The target is the glycine cleavage system H protein from Galdieria, and the chain shown may be only one domain of it.

Target sequence: MLRYTLCSKGWSLRHPSRILQTYRNFSSGNRKYATTHEWIKVEDNVGTVGISKHAAEELGEVVYVDLPEKGLDLEAKSTFGAVESVKAASDVYSPVSGQVLDINSKLQEDPSLINKDSLGEGWLIKLKIQNPKELDQLMDEVAYLETTQEKSSH

Starting binder, 66 residues: EIEIIIEIVEEIIKAAPASQRYRIFIIIFRIIMKYLRKQGKGRRSRERIREVISRLRKIYKRYINQ

Structure prediction before any mutation:
């Protein structure tokens, strides 16, 4: 009986983390999306902004990125730069109001990072968010994906 | 001169087999971008780069896509 007593002393026979599983089943660490295909991911009032995987695929091979200077104040839905591919150019718009804290200088040397990893290393700018309520006007990932999969056969 | 570079690219693409034009074009495009970025980083340089991209995109549309 000593084995049972020692094992039941509150060790790794912990009950399954139902709460953690439930928390994981609800989305966490989400990106929010603009209808113009930019995403924003927020940590501590800093938003990282890039373009969706769908937008990167639609553009094709990216060859140049035009980004703003640090310190520029952006308004929600205003253009902050452009992404140029072999076949197309696309302006990029800020999802929220904020001040540019950083730009992805790696894109100057390798713009194809946008194609390789649009959601990660292909980020464009980092913003100090001025109005967090503007995030509520953006789509979550599920809603965004639905917009990209609807027929636009006109 | 940029116009000479664009002319050379066009002739290279026209001479290439149709099945290889895209790959060759991408290689040339990347070489031109690397060259232009070395010329400077000012606003004038960015405007010139975007003009060259626009011109190269016309070659892409004419001989490679559609």
């Amino acid at each position: 009986m000593l084995r049972y007593t020692l094992c039941s002393k509150g060790w790794s026979l912990r009950h399954p983390s139902r709460i953690l599983q439930t928390y994981r089943n609800f989305s966490s660490g989400n990106r929010k999306y603009a209808t113009t295909h930019e995403w924003i991911k927020v940590e501590d009032n800093v938003g990282t902004v890039g373009i969706s995987k769908h937008a990167a695929e639609e553009l094709g091979e990216v060859v140049y990125v035009d980004l703003p200077e640090k310190g520029l104040d952006l308004e929600a839905k205003s253009t902050f730069g452009a992404v140029e591919s072999v076949k197309a150019a696309s302006d990029v718009y800020s999802p929220v109001s904020g001040q540019v804290l950083d730009i992805n200088s790696k894109l100057q040397e390798d713009p194809s990072l946008i194609n390789k990893d649009s959601l990660g290393e292909g980020w464009l700018i980092k913003l100090k968010i001025q109005n967090p309520k503007e995030l509520d006007q953006l789509m979550d990932e599920v809603a965004y994906l639905e917009t990209t999969q609807e027929k636009s056969s006109h | 001169e940029i116009e000479i570079i664009i002319e050379i690219v066009e002739e290279i693409i026209k001479a290439a087999p149709a099945s290889q034009r895209y790959r060759i074009f991408i290689i040339i495009f990347r070489i031109i971008m690397k060259y232009l970025r070395k010329q400077g980083k000012g606003r004038r340089s960015r405007e010139r780069i975007r003009e060259v991209i626009s011109r190269l995109r016309k070659i892409y549309k004419r001989y490679i896509n559609q």

Both the structures and the effects on binding described here are computed, taken from a structure prediction model and its scoring of the interface; nothing has been measured.

Round 1 combines three mutations in the starting binder: I26V and F29M in helix 2, and R46K in helix 3. Predicted binding is stronger, and the triple mutant becomes the running best. Binder Ile26 lies against Glu61 and Val86 of the target, whereas Val26 keeps only the contact with Glu61. Met29 covers the same two residues as Phe29 did, Val63 and Val86. Lys46 retains the salt bridge to target Asp66 and adds packing against it. Binder Arg30 also gains contact with Glu61. The shared positive charge of arginine and lysine probably explains why the Asp66 pairing survives, but the gain belongs to the three mutations together.

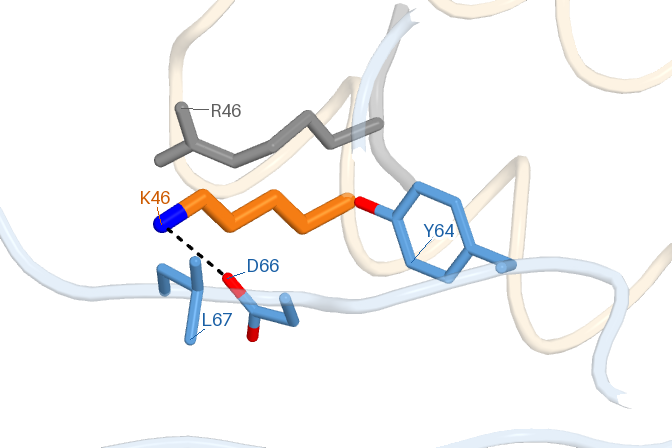
Close-up of R46K, with the old side chain in gray, the new one in orange, and target residues Tyr64, Asp66 and Leu67 in blue. These views use one predicted model apiece and draw its polar contacts as dashes; some don't hold up in repeat predictions, and the text doesn't count them.

Round 2 brings together R37L in helix 2 with I49P and R57E in helix 3. The variant is far inferior by the predicted score, so the running best is unchanged. Before the mutations, Arg37 packs against Tyr64 and Gln108 and hydrogen-bonds to the backbone of Gln108, while Ile49 sits on Tyr64. Arg57 forms a salt bridge with Glu84, hydrogen-bonds to the backbone of Ser85, Val86 and Ala88, and lies along Lys87 and Ala88. The model does not place the variant reliably, so its new contacts cannot be read. One likely contributor is charge: R57E puts a negative side chain where a positive one had paired with target Glu84. Proline inside a helix is also a plausible source of harm, and the three effects cannot be separated.

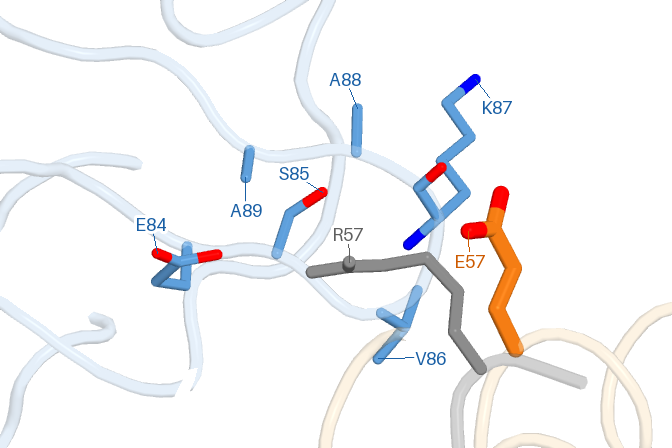
Close-up of R57E, with target residues Glu84, Ser85, Val86, Lys87, Ala88 and Ala89.

Round 3 makes one mutation, K46I, in helix 3. It is predicted to bind about as well as its parent, and the running best stays in place. Lys46 both packs against target Asp66 and forms a salt bridge with it; Ile46 keeps the packing but, being uncharged, loses the salt bridge. Elsewhere, Arg37 exchanges its hydrogen bond to the backbone of Gln108 for one to the backbone of Val65. Since the score hardly moves, the Asp66 salt bridge from this position probably contributes little on its own in this design.

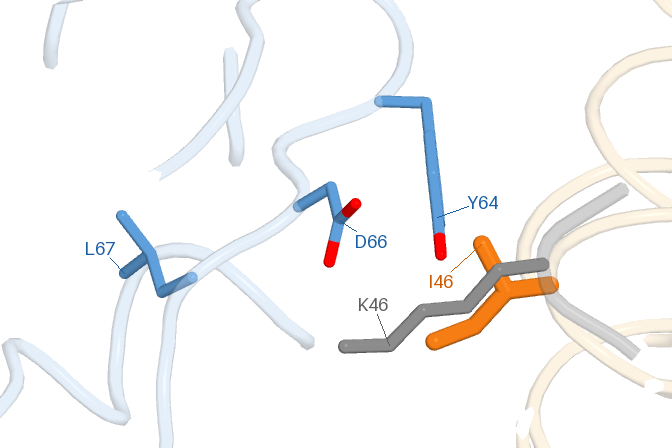
Close-up of K46I, with target residues Tyr64, Asp66 and Leu67.

Round 4 joins R30T and R37L in helix 2 to I49W in helix 3. Predicted binding is much weaker, and the running best is retained. Arg30 starts with a salt bridge and packing to Glu61 plus a hydrogen bond to the backbone of Val62, both in a target loop; Thr30 has only a faint contact with Val63. Leu37 still reaches Tyr64 but gives up Gln108, and Trp49 loses the steady contact that Ile49 had with Tyr64. Threonine is short and uncharged, so it plausibly cannot replace arginine beside Glu61, though the share of each mutation in the loss is unknown.

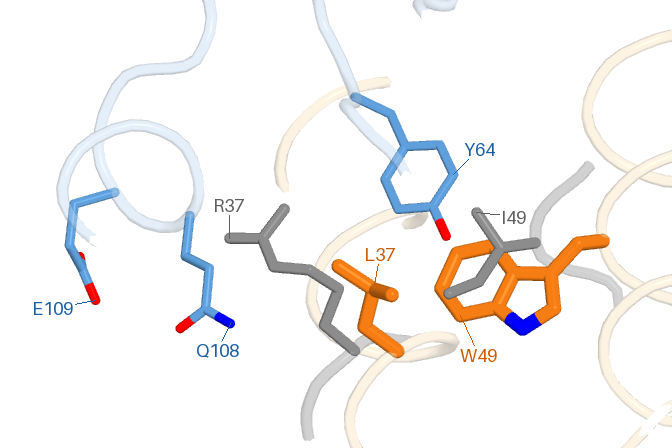
Close-up of R37L and I49W, with target residues Tyr64, Gln108 and Glu109.

Round 5 tests M33A alone, in helix 2. The mutant is far superior by the predicted score and becomes the running best. Both Met33 and Ala33 rest on target Tyr64, so the direct contact does not reveal the reason. The changes lie around it: Tyr22 now packs against Glu61, Val26 regains Val86, and Arg30 reaches Ser112 while losing its packing on Glu61. A reasonable inference is that the smaller alanine relieves crowding and lets neighboring side chains settle better. As a single mutation, this one can be credited with the predicted gain.

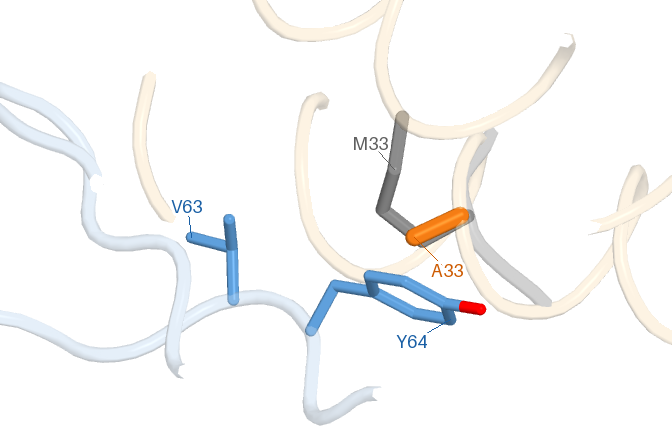
Close-up of M33A, with target residues Val63 and Tyr64.

Round 6 changes the same position again, with A33V. The score predicts no meaningful difference, so the alanine version remains the running best. Val33 still packs against Tyr64, and the only listed loss is Arg30's contact with Ser112. Valine is larger than alanine but more compact than methionine, which suggests that modest bulk is tolerated here.

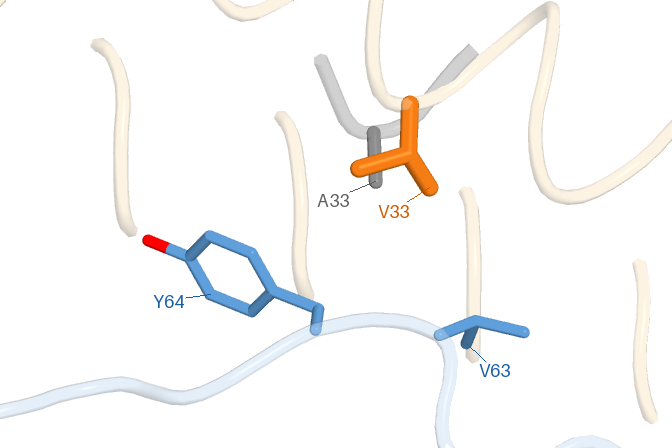
Close-up of A33V, with target residues Val63 and Tyr64.

Round 7 carries four mutations: R37Q in helix 2, and K46R, R57M and Y60Q in helix 3. The combination is predicted to bind far worse, leaving the running best as it was. Gln37 packs on Tyr64 and Gln108 but lacks the earlier hydrogen bond to the backbone of Gln108. Arg46 does well on paper, forming salt bridges with both Asp66 and Glu69. Met57 still covers Val86, Lys87 and Ala88, yet it loses the salt bridge to Glu84 and every backbone hydrogen bond. Gln60 has only weak contact with Val86 and Lys87, where Tyr60 had packed firmly. Met57 can fill space but cannot supply arginine's charge, a likely part of the problem. New contacts from Tyr22 to Val86 and from Arg50 to Asp66 do not offset the predicted loss.

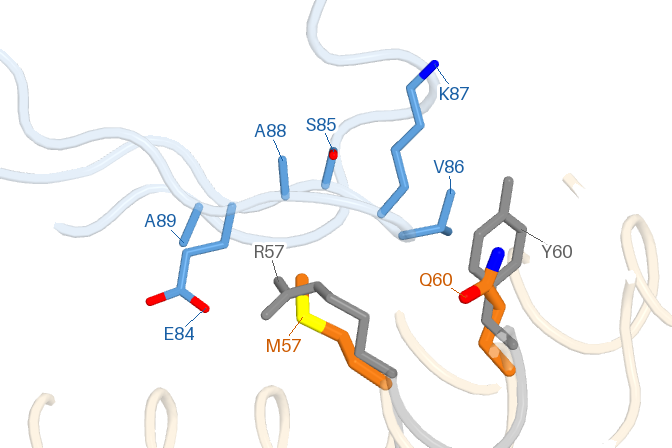
Close-up of R57M and Y60Q, with target residues Glu84, Ser85, Val86, Lys87, Ala88 and Ala89.

Round 8 pairs K34R in helix 2 with I49V and R57K in helix 3. This variant is inferior by the predicted score, and the running best does not change. Lys34 packs on Glu109 and hydrogen-bonds to its backbone, but Arg34 makes only slight contact with Gln108 and Glu109. Val49 stays on Tyr64. Lys57 preserves the Glu84 salt bridge and one backbone hydrogen bond, to Ala88, but loses those to Ser85 and Val86. Arg37 gains a hydrogen bond to Gln108. Lysine matches arginine's charge but offers fewer hydrogen-bonding groups, which may account for some of the decline.

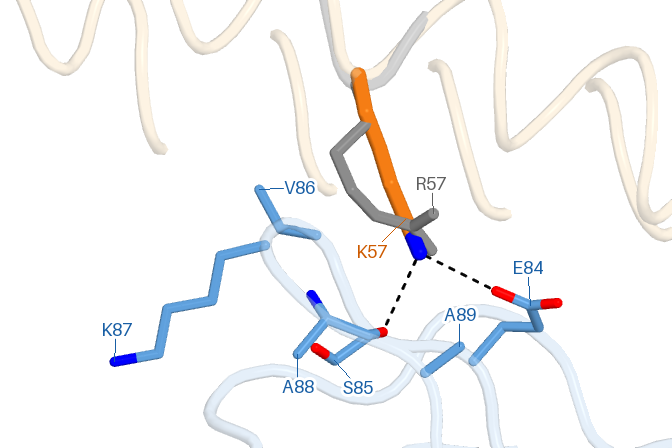
Close-up of R57K, with target residues Glu84, Ser85, Val86, Lys87, Ala88 and Ala89.

Round 9 unites A33L in helix 2 with R57V and Y60W in helix 3. Binding is predicted to be much worse, so the running best carries on. Leu33 contacts Val63 as well as Tyr64, a local gain. Val57, however, keeps just a marginal touch on Val86, and Trp60 is similarly loose against Val86 and Lys87. Met29 also loses Val86, Lys46 its hydrogen bond to the backbone of Leu67, and Arg50 its packing on Tyr64. Valine is too short and nonpolar to reproduce Arg57's polar contacts, which probably matters, but the three mutations are not separated.

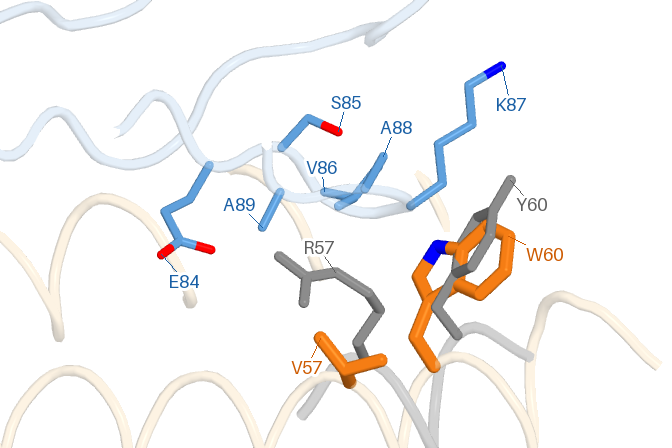
Close-up of R57V and Y60W, with target residues Glu84, Ser85, Val86, Lys87, Ala88 and Ala89.

Round 10 places four mutations in helix 3: K46Y, I53Q, R57N and Y60Q. The result is far inferior by the predicted score, and the running best is kept. In the parent, Lys46 engages Asp66 and the backbone of Leu67, Ile53 packs among Val63, Tyr64 and Glu84, Arg57 holds its salt bridge and backbone hydrogen bonds, and Tyr60 covers Val86 and Lys87. The variant's position on the target is too uncertain for replacement contacts to be assigned. Putting polar glutamine in place of greasy Ile53 is one plausible cost among several.

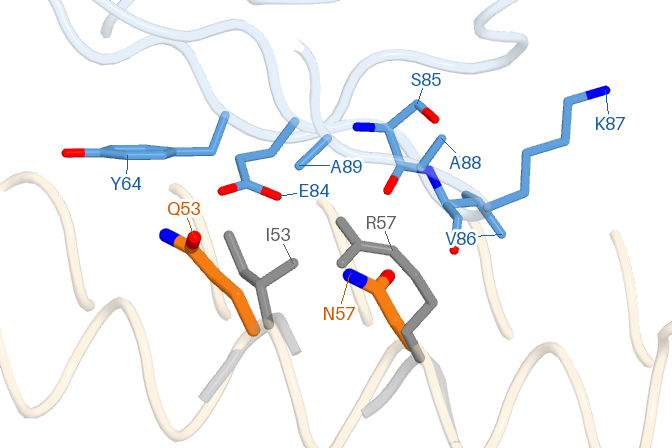
Close-up of R57N and I53Q, with the variant laid onto the earlier design's pose and target residues Tyr64, Glu84, Ser85, Val86, Lys87, Ala88 and Ala89 shown.

Round 11 again alters helix 3 at four places: R50K, I53Q, R57K and Y60L. Predicted binding is much weaker, and the running best stands. Arg50 begins with salt bridges to Glu84 and Asp91 and packing on Tyr64, Ala82 and Glu84; Lys50 has only a light contact with Glu84. Gln53 sits loosely near the residues Ile53 had covered. Lys57 keeps a hydrogen bond to the backbone of Ser85 and packing on Val86, but no Glu84 salt bridge, while Leu60 only brushes Val86. Tyr22 gains contact with Val86. The common thread is looser contact along the helix, and polar Gln53 may contribute to it by fitting poorly against Val63 and Tyr64.

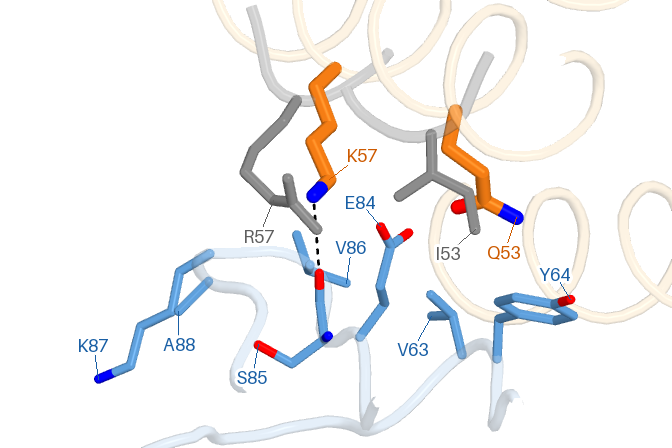
Close-up of R57K and I53Q, with target residues Val63, Tyr64, Glu84, Ser85, Val86, Lys87 and Ala88.

Round 12 groups four helix 2 mutations: F25M, I31A, K34R and R37A. Together they are predicted to bind better, and this variant becomes the running best. Met25 packs against Val86 just as Phe25 did, and position 31 has no steady target contact before or after. Arg34 keeps its packing on Glu109 and replaces a backbone hydrogen bond with a salt bridge to that residue. Ala37 still touches Gln108 but drops the hydrogen bond to its backbone. Tyr22 gains Val86 and a hydrogen bond to the backbone of Glu61, and Arg50 adds Asp66; Lys46 loses its salt bridge to Asp66, and Tyr60 its packing on Lys87. The new opposite-charge pair at Glu109 may help, although no single mutation can claim the gain.

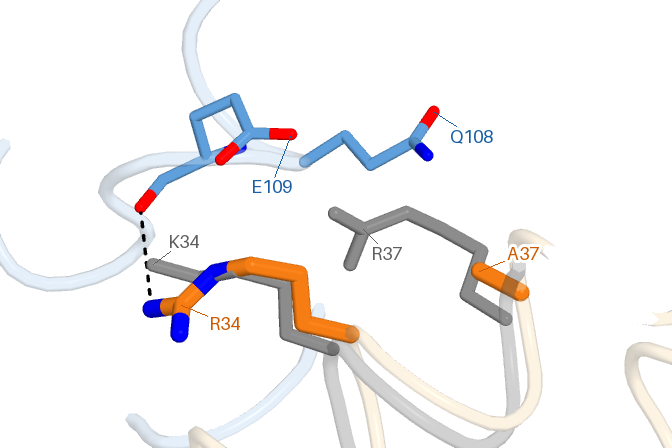
Close-up of R37A and K34R, with target residues Gln108 and Glu109.

Round 13 assembles Y22R and R34L in helix 2 and R57T in helix 3. The triple mutant is predicted to bind worse, and the running best is preserved. Arg22 makes only slight contact with Glu61, losing Tyr22's packing on Val86 and its backbone hydrogen bond. Leu34 spreads over Gln108 and Glu109 without a salt bridge. Thr57 retains one backbone hydrogen bond, to Val86, and packing on Val86 and Lys87, but not the pairing with Glu84. Lys46 and Arg50 gain salt bridges to Asp66, while Arg23 loses the one it had with Glu61. The removal of positive charge opposite Glu109 and Glu84 is a probable factor.

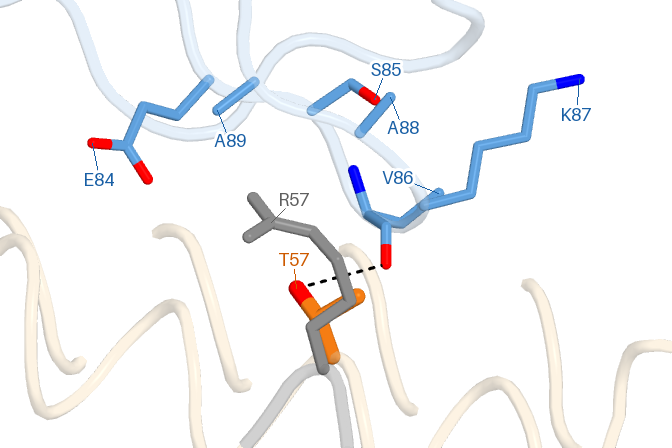
Close-up of R57T, with target residues Glu84, Ser85, Val86, Lys87, Ala88 and Ala89.

Round 14 consists of R23E alone, in helix 2. The predicted score is essentially level, so the running best is not replaced. Arg23 forms a salt bridge with target Glu61, whereas Glu23 has no steady contact with the target. Arg34 also loses packing on Glu109, and Arg50 on Ala82. Like charges at positions 23 and 61 would be expected to disfavor binding, yet these contact changes do not translate into a clear predicted loss; the Arg23 salt bridge seems dispensable.

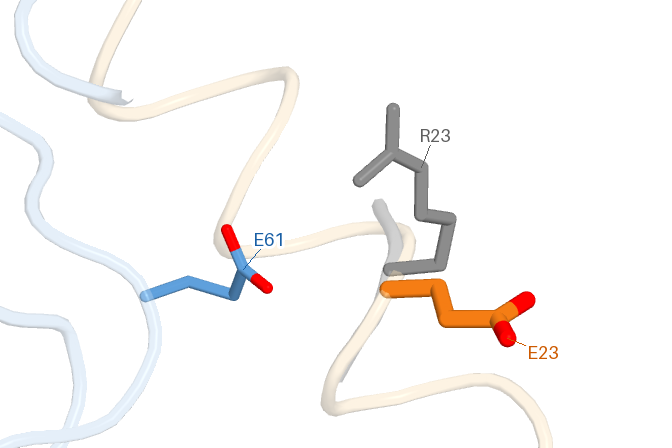
Close-up of R23E, with target residue Glu61.

Round 15 mixes Y22F in helix 2 with I49L and R50K in helix 3. Taken together, they leave predicted binding roughly unchanged, and the running best holds. Phe22 keeps the packing on Glu61 and Val86 without the hydrogen bond to the Glu61 backbone. Leu49 stays on Tyr64. Lys50 gives up Ala82, Glu84 and Asp91, but packs on Tyr64 and Asp66 and forms a salt bridge with Asp66. Similar size and character at all three positions probably limit the damage, although opposing effects could also cancel.

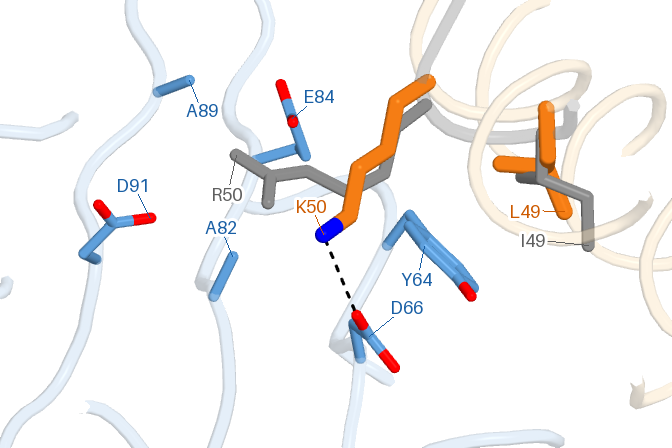
Close-up of R50K and I49L, with target residues Tyr64, Asp66, Ala82, Glu84, Ala89 and Asp91.

Round 16 links A37F in helix 2 with K46Y and I49L in helix 3. The variant is predicted to bind much worse, and the running best survives intact. Phe37 still packs on Gln108, and Leu49 on Tyr64. Tyr46 covers Tyr64 and Asp66 but loses Lys46's salt bridge to Glu69 and its hydrogen bond to the backbone of Leu67. Arg23, Met25 and Arg50 also lose contacts. The size of the drop is not fully explained by these changes; the added bulk of two aromatic side chains may disturb the fit.

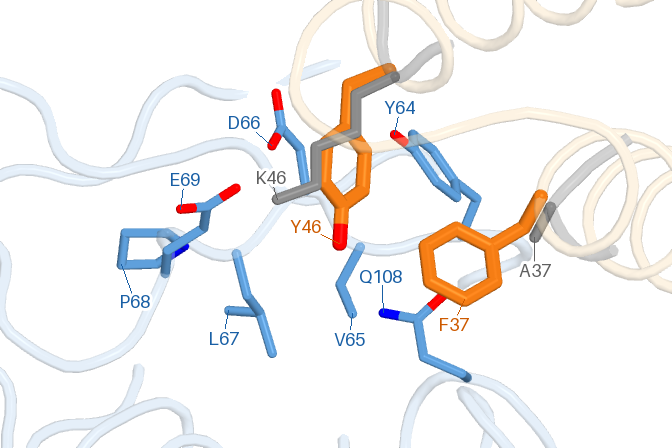
Close-up of K46Y and A37F, with target residues Tyr64, Val65, Asp66, Leu67, Pro68, Glu69 and Gln108.

Round 17 puts M25W, M29F and R30T into helix 2. Predicted binding falls sharply, and the running best is again unchanged. Trp25 still packs on Val86, and Phe29 on Val63 and Val86. The clearest local loss is at position 30: Arg30 has a salt bridge to Glu61, a hydrogen bond to the backbone of Val62 and packing on Val63 and Pro111, while Thr30 retains only a weak contact with Val63. Losing arginine's charge and reach is a likely contributor, though the bulkier Trp25 may matter too.

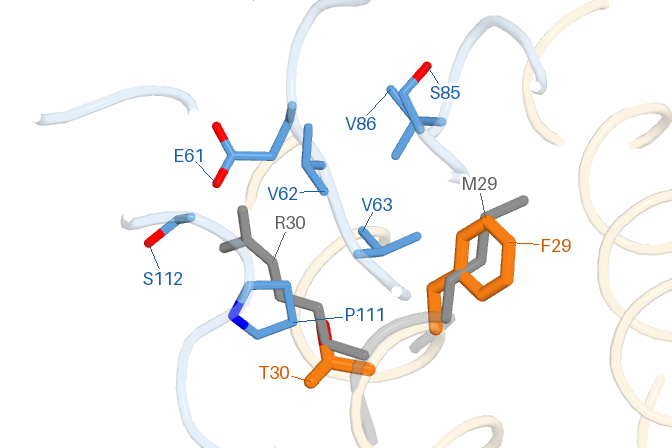
Close-up of R30T and M29F, with target residues Glu61, Val62, Val63, Ser85, Val86, Pro111 and Ser112.

The overall best is the round 12 variant, which is predicted to bind far better than the starting design.

Best binder: EIEIIIEIVEEIIKAAPASQRYRIMVIIMRAIARYLAKQGKGRRSKERIREVISRLRKIYKRYINQ

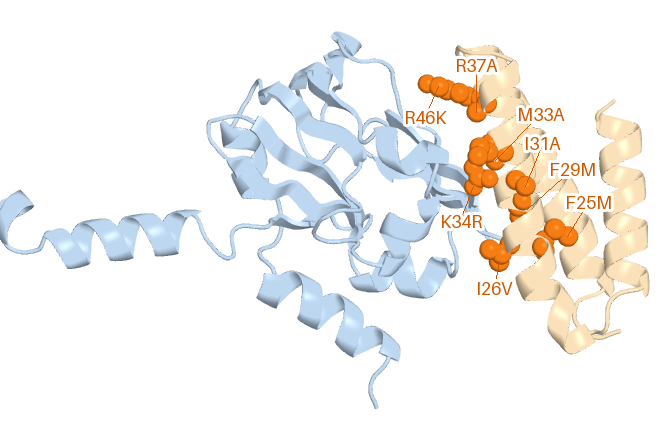
The whole complex of the best design, with the target in pale blue, the binder in pale orange, and the side chains that differ from the start as orange spheres.

The predictions favor a binder that joins a greasy center to well-placed positive charge. Helix 2 covers target Val63, Tyr64 and Val86 with Met25, Val26, Met29 and Ala33, and helix 3 adds Ile49 and Ile53. Position 33 gives the clearest lesson: alanine is much better than methionine, and valine is about equal to alanine. At position 53, both variants with glutamine fare far worse, always alongside other mutations, so a nonpolar side chain is the safer choice.

Arg57 is the most consistent polar position. It meets Glu84 and the nearby backbone, and every variant that replaces it scores worse, though never as a single mutation. Keeping arginine at position 30, near Glu61, is likewise favored, since both variants with threonine fall far behind. Tyr60 is best left alone on similar, confounded evidence. At position 34, arginine can pair with Glu109, but its benefit depends on the surrounding design.

Other contacts look more negotiable. Position 46 accepts isoleucine in one background, position 23 accepts glutamate, and the best design has alanine rather than arginine at position 37. What to avoid is negative or uncharged replacements at position 57, loss of arginine at position 30, polar side chains in the greasy center, and, more tentatively, large aromatics at positions 25, 37, 46 and 49.